Designing a minibinder against an HPt domain-containing protein from Heliobacterium

Target sequence: MSFGDKENLIRLNLKFMRDIVEDLEPADAVNLLEQLISIYLRETPKKLDAIQEAIEQEDAKALRSSAHSLKSSSAMLGAVTVTELSWKLESLGQSGEVAGVREIYGILEKECEQVYQQLCTLQTEQFSVLIG

Starting binder sequence: RRRRRRRRLAKFISRIYPYVDDDDPDNELVRVFLQYIRPAAGIDEDVEGLSPREVLHLAIKVLTQ

Predicted starting complex, target first:
Amino acid sequence: MSFGDKENLIRLNLKFMRDIVEDLEPADAVNLLEQLISIYLRETPKKLDAIQEAIEQEDAKALRSSAHSLKSSSAMLGAVTVTELSWKLESLGQSGEVAGVREIYGILEKECEQVYQQLCTLQTEQFSVLIG
Amino acid sequence: RRRRRRRRLAKFISRIYPYVDDDDPDNELVRVFLQYIRPAAGIDEDVEGLSPREVLHLAIKVLTQ
């Protein structure tokens, strides 16, 4: 799946987050979203650093495992593009193919920054767009 | 209404299920999700020995009958 597809440009899938909290009381929804977002914001920079280190060390196993970790957390939060980029890096680590790894990482890093900004905005607005 | 809610939750779980791996040491998000999924699916906290993926799989079965 390529960048530029309008349906895949959504950095953070808000419908995904609404589906998680739709049946919760507002206070419980805020509490859940704060926990999920706080964990993601704390852990994602560590996973990006691990991916970058694996690329620099040409460590395919470390690349596969660190990319897998970011893919998993991003999918659960609805960060669709980060999930797809992480999946590409995981696949390259598993196969041992290194072509384009640095370019994909560069795109991934920029996309994570955009997701970070969107998540911080949601927190600042107390998740009003998700809860109503 | 309750039936529609259960189907919506099952669809959500099915979307994340391929991305949940029991060998991922950074499962903190999964643990937080399970805190909310278990009660919604009627799965007790005292089901010992089940991995996160196993709990999600069971939740799908329960929610979809």

All structures here are predicted, and each verdict on binding comes from a computed assessment of the interface rather than from an experiment.

1. The first candidate, Y19F/D21K/L29F/F33I, is predicted to bind more weakly than the starting design, which remains the working design. In the binder's second helix, F33 lies against target I20, L36 and M76, while the smaller isoleucine reaches only L36. F29 trades target S73 for M76 and L77. F19 keeps the backbone hydrogen bond to target S72, but K21 loses the aspartate's hydrogen bond to target H68. Reduced hydrophobic coverage at position 33 is a plausible cost, though the changes cannot be separated.

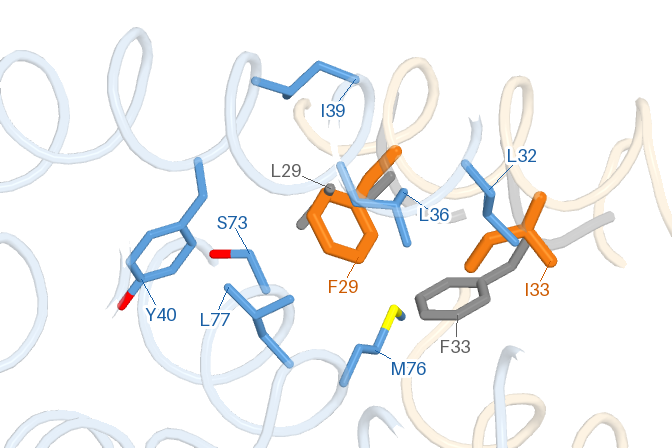
L29F and F33I near target L36, I39 and M76, with old side chains in gray, new ones in orange and target residues in blue. Each close-up shows one of several predicted models, with close polar atoms joined by dashes; the text goes by what most predictions agree on, which may be fewer bonds.

2. With F12H/Y19M/V20A/Y36F, predicted affinity falls sharply, and the candidate is dropped. No reliable binding geometry emerges, so only the old contacts can guide us. Binder F12 covers target F16 and I20, Y19 sits against target A75, and Y36 touches target L24 and L32 while hydrogen bonding to N31. Phenylalanine cannot make that bond, but any of the changes could contribute.

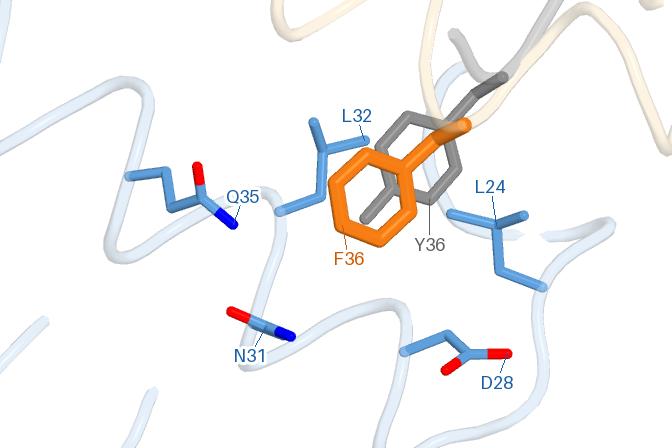
Y36F beside target L24, N31 and L32.

3. R15K/D24E/Q35E/Y36K scores below the working design and is set aside. Binder K15 preserves the salt bridge to target D19, and positions 24 and 35 have little contact before or after. K36 still meets target L32 but loses L24 and N31. Nearby, binder L29, V32 and F33 each give up a hydrophobic partner, which may outweigh the contacts gained by L9 and L29.

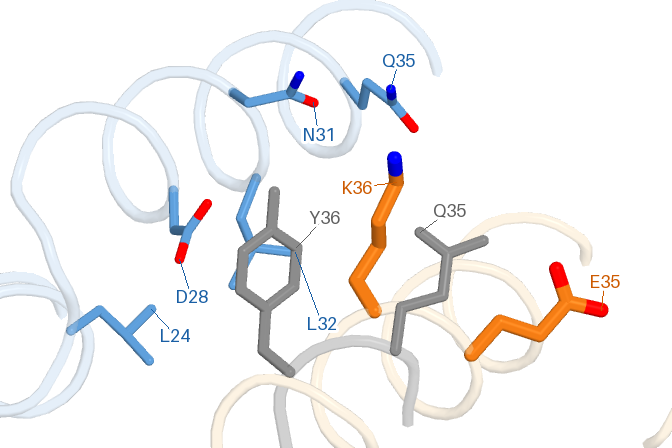
Y36K and Q35E near target L24, N31, L32 and Q35.

4. R5K leaves predicted affinity about the same and is not adopted. Either side chain, early in the binder's first helix, rests against target D23. Both are long and positively charged, so they appear interchangeable in this pose.

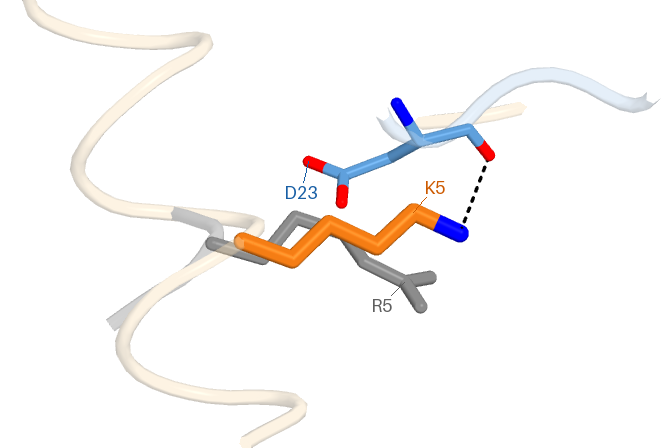
R5K next to target D23.

5. R5E/R8I/V20S/Q35N is expected to be a much weaker binder, and the model cannot place it with confidence. Binder R5 and R8 normally face target D23 and E22, with R8 forming a salt bridge. Isoleucine cannot keep that bridge, and glutamate would bring negative charge to an acidic surface. Electrostatics is a likely explanation, since positions 20 and 35 hardly engage the target. The working design stands.

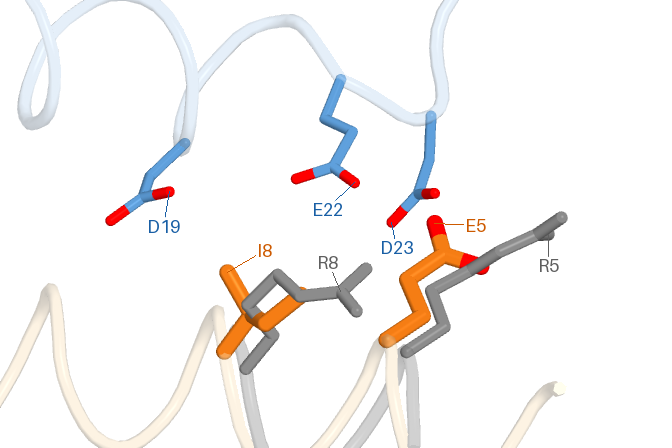
R8I and R5E, overlaid on the earlier design's pose, with target D19, E22 and D23.

6. Predicted affinity falls steeply for R15H/Y19S/D26A/Y36L, which is discarded. Its placement is too uncertain to read new contacts. The changes remove the arginine paired with target D19 and the tyrosines lying against target A75 and L24, while binder D26 has no lasting contact to lose. We cannot tell which loss matters.

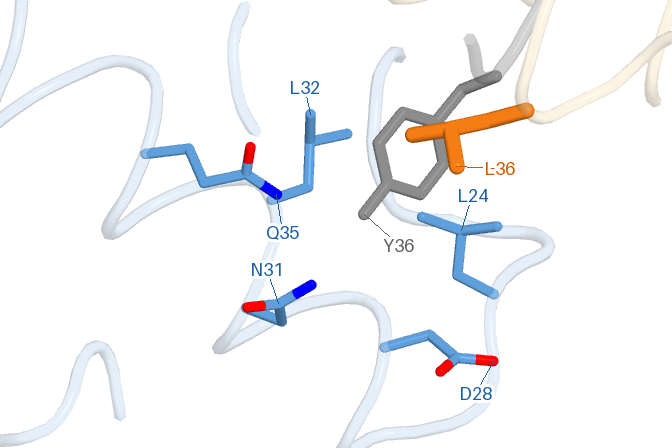
Y36L, overlaid on the earlier design's pose, near target L24, N31 and L32.

7. R15Q/D23E/N27D/Y36S is predicted to bind more tightly and becomes the working design. The pose shifts, and previously idle positions in the binder's loop find partners: E23 forms a salt bridge with target R64 and touches H68, while D27 pairs with target K47. Binder R5 now bridges to target E22. Meanwhile Q15 gives up the bridge to target D19, and S36 retains only target L32. The new charge pairs may supply the gain. Evidently neither R15 nor Y36 is indispensable.

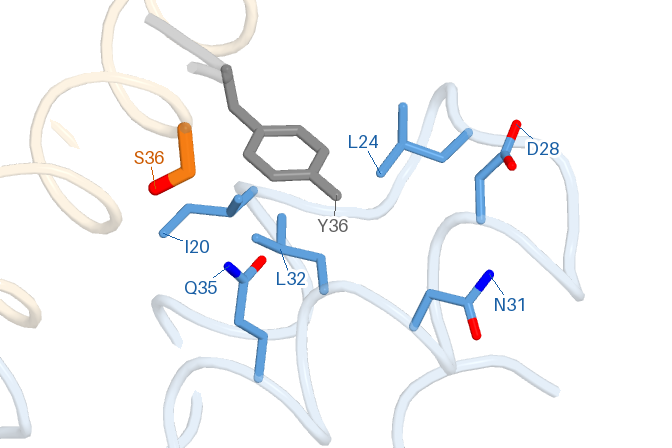
Y36S near target I20, L24, N31 and L32.

8. R5K/Y19L/E28S scores far below the new working design, yields no dependable pose, and is rejected. In the shifted arrangement, binder Y19 nestles among target K71, A75, T83 and W87, a site that leucine may fill poorly. Serine removes binder E28's salt bridge to target R42. R5K was harmless earlier, but the arginine now also hydrogen bonds to the backbone of target D19, so it too could contribute.

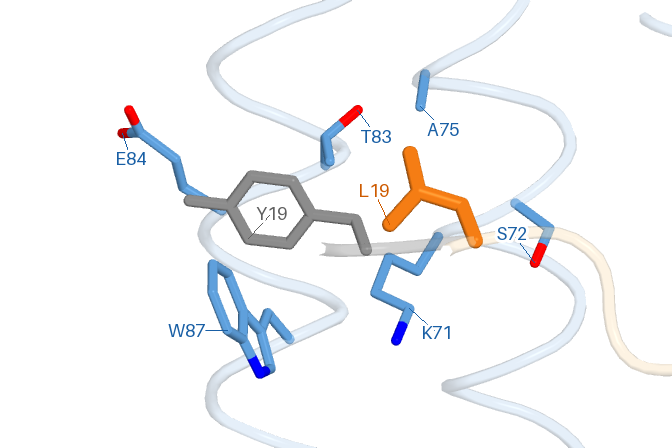
Y19L among target K71, A75, T83 and W87.

9. Predicted affinity rises with F12A, and the change is carried forward. Alanine still touches target F16, as the large ring did. Its neighbors in the first helix gain hydrophobic contacts, L9 with target I20 and I16 with target F16, while binder R8 switches its salt bridge from target D19 to E22 and R5 leaves D19. This single change earns the credit, probably because a small side chain lets the helix settle more snugly.

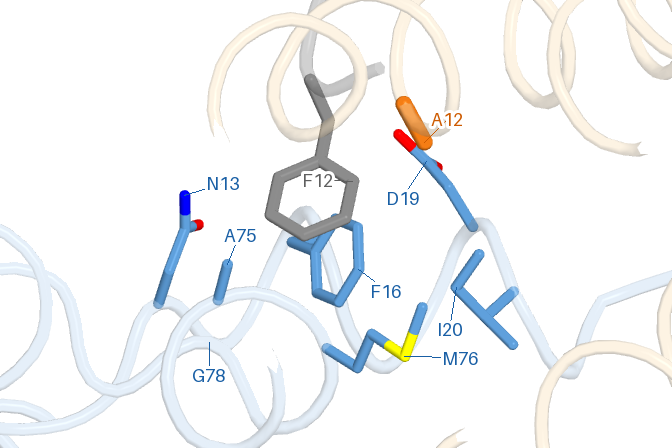
F12A near target F16, D19, I20 and M76.

10. L9F/E28P/A40Q scores level with the working design and is not kept. Binder F9 meets target I20 just as leucine does. P28 stays against target I39 and touches E43, losing the salt bridge to R42 but also the like-charge approach to E43. Q40 reaches farther than alanine, hydrogen bonding to the backbone of target I20 and touching L24. Gains and losses may cancel.

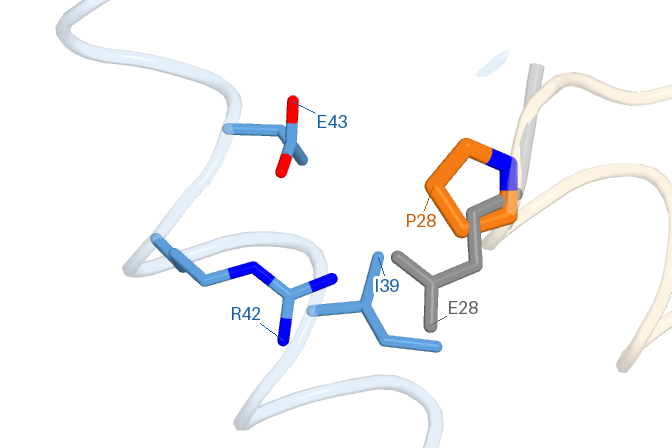
E28P beside target I39, R42 and E43.

11. R5K/L29E/V32N is predicted to bind far more weakly, with no trustworthy pose, and the working design is retained. Binder L29 sits among target I39, Y40, S73 and M76, and V32 lies against target Q35, L36 and I39. Burying a carboxylate and an amide on this largely nonpolar surface would mean shedding water with little in return. That seems a likelier cause than the conservative change at position 5.

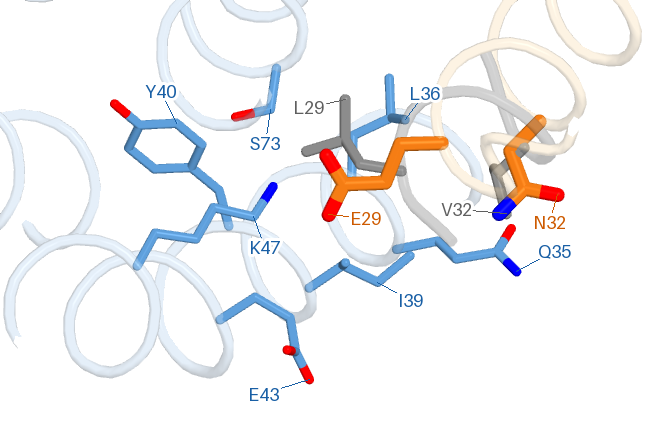
L29E and V32N, overlaid on the earlier design's pose, near target L36, I39 and Y40.

12. On its own, E28P is expected to be a weaker binder and is dropped. Proline again touches target I39 and E43 without the bridge to R42. The binder's loop also rearranges, with E23 releasing target H68 and D21 and D24 engaging it instead. Either effect could be costly. Comparison with candidate 10 suggests that L9F, A40Q or both offset the loss there.

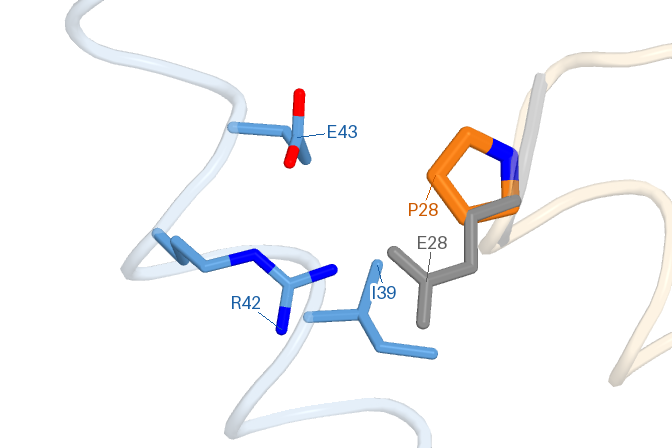
E28P with target I39, R42 and E43.

13. Q15M/Y19E/F33S brings a large fall in predicted affinity and is not taken further. No convincing complex is modelled. Binder Q15 only grazes the target, but Y19 lies against target K71, A75 and T83 and hydrogen bonds to E84, where a glutamate could be repelled. F33 covers target F16, I20 and M76, which serine is too small and polar to do. Both aromatic losses are reasonable suspects.

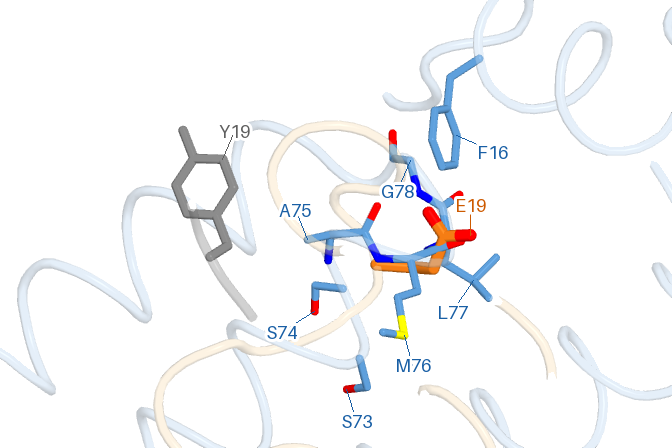
Y19E, overlaid on the earlier design's pose, near target S73, A75 and M76.

14. R8K/Q35S/A40Q is expected to be a stronger binder and takes over as the working design. Binder K8 keeps the arginine's contact with target D19 and salt bridge to E22, and binder position 35 stays clear of the target. Q40, in the second helix, again hydrogen bonds to the backbone of target I20 and leans against L24. Its added reach is the most visible explanation, although A40Q is not tested alone.

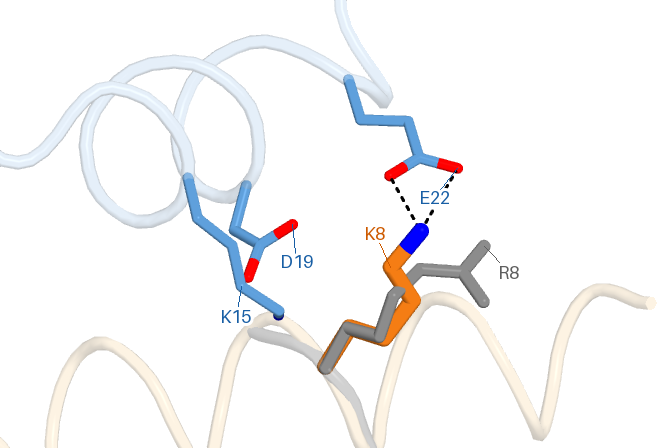
R8K near target K15, D19 and E22.

15. V20A/L29F/V30P/V32R scores far below the working design and is rejected. The binder adopts a different pose. Both replaced valines at 20 and 30 lose target M76, and F29 leaves target Y40, S73 and M76, now touching L32 and Q35 alongside L36 and I39. R32 brings positive charge close to target R42, and proline may also distort the second helix. Together the changes appear to undo the hydrophobic fit around M76.

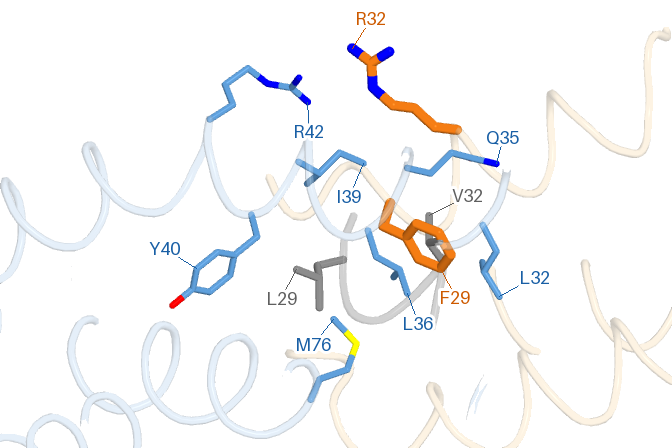
L29F and V32R near target L36, I39, R42 and M76.

16. Applied to the current working design, E28P makes no clear difference to predicted affinity and is not adopted. Proline once more gives up target R42 while touching I39 and E43, but here binder D27 gains a salt bridge to target K47, which may compensate. The cost of a change can depend on the sequence around it.

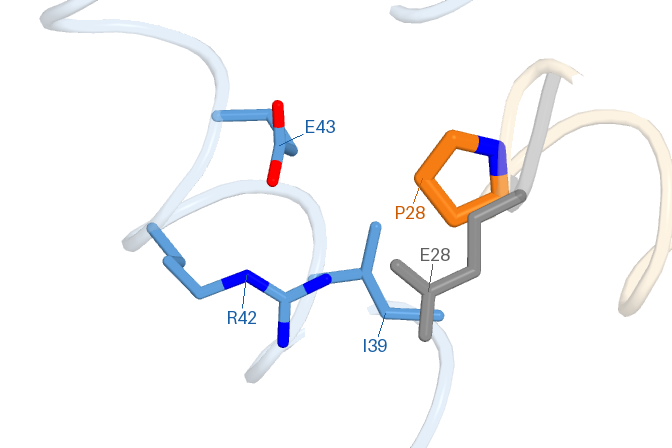
E28P alongside target I39, R42 and E43.

The best design overall is candidate 14, which carries R8K/F12A/R15Q/D23E/N27D/Q35S/Y36S/A40Q. It is predicted to bind far more tightly than the start, and its interface is modelled with confidence.

Final binder sequence: RRRRRRRKLAKAISQIYPYVDDEDPDDELVRVFLSSIRPQAGIDEDVEGLSPREVLHLAIKVLTQ

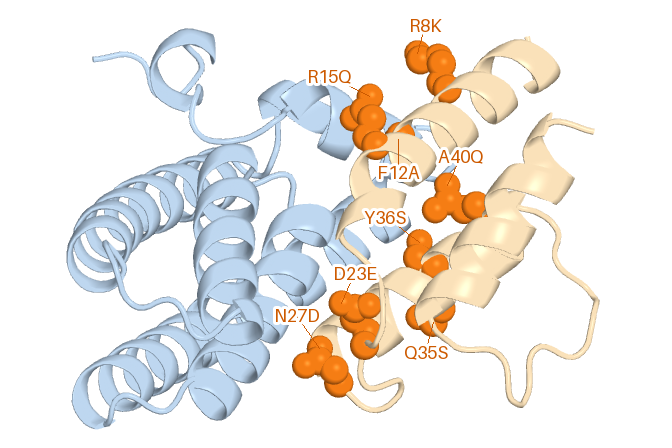
The final complex, with the target in pale blue, the binder in pale orange and side chains that differ from the start as orange spheres.

For this target, the predictions favor a hydrophobic center. Binder L9, I16, V20, L29, V30, V32 and F33 cover target F16, I20, L36, I39, Y40 and M76. Position 12 does better with alanine than phenylalanine, the only gain traced to a single change. Tyrosine suits position 19, resting among target K71, A75, T83 and W87 and hydrogen bonding to E84. Every candidate replacing Y19, L29 or F33 fares worse, though always with other changes present.

Around that center, the predictions favor complementary polar groups: positive side chains at binder 5 and 8 for target D23 and E22, glutamate at 23 for hydrogen bonds to target H68 and S72, and glutamine at 40 for the backbone of target I20. Binder E28 pairs with target R42, but can be spared in some backgrounds. They argue against polar or charged replacements at 29, 32 and 33, against losing the ring at 19, and against negative charge facing the target's acidic D19, E22 and D23.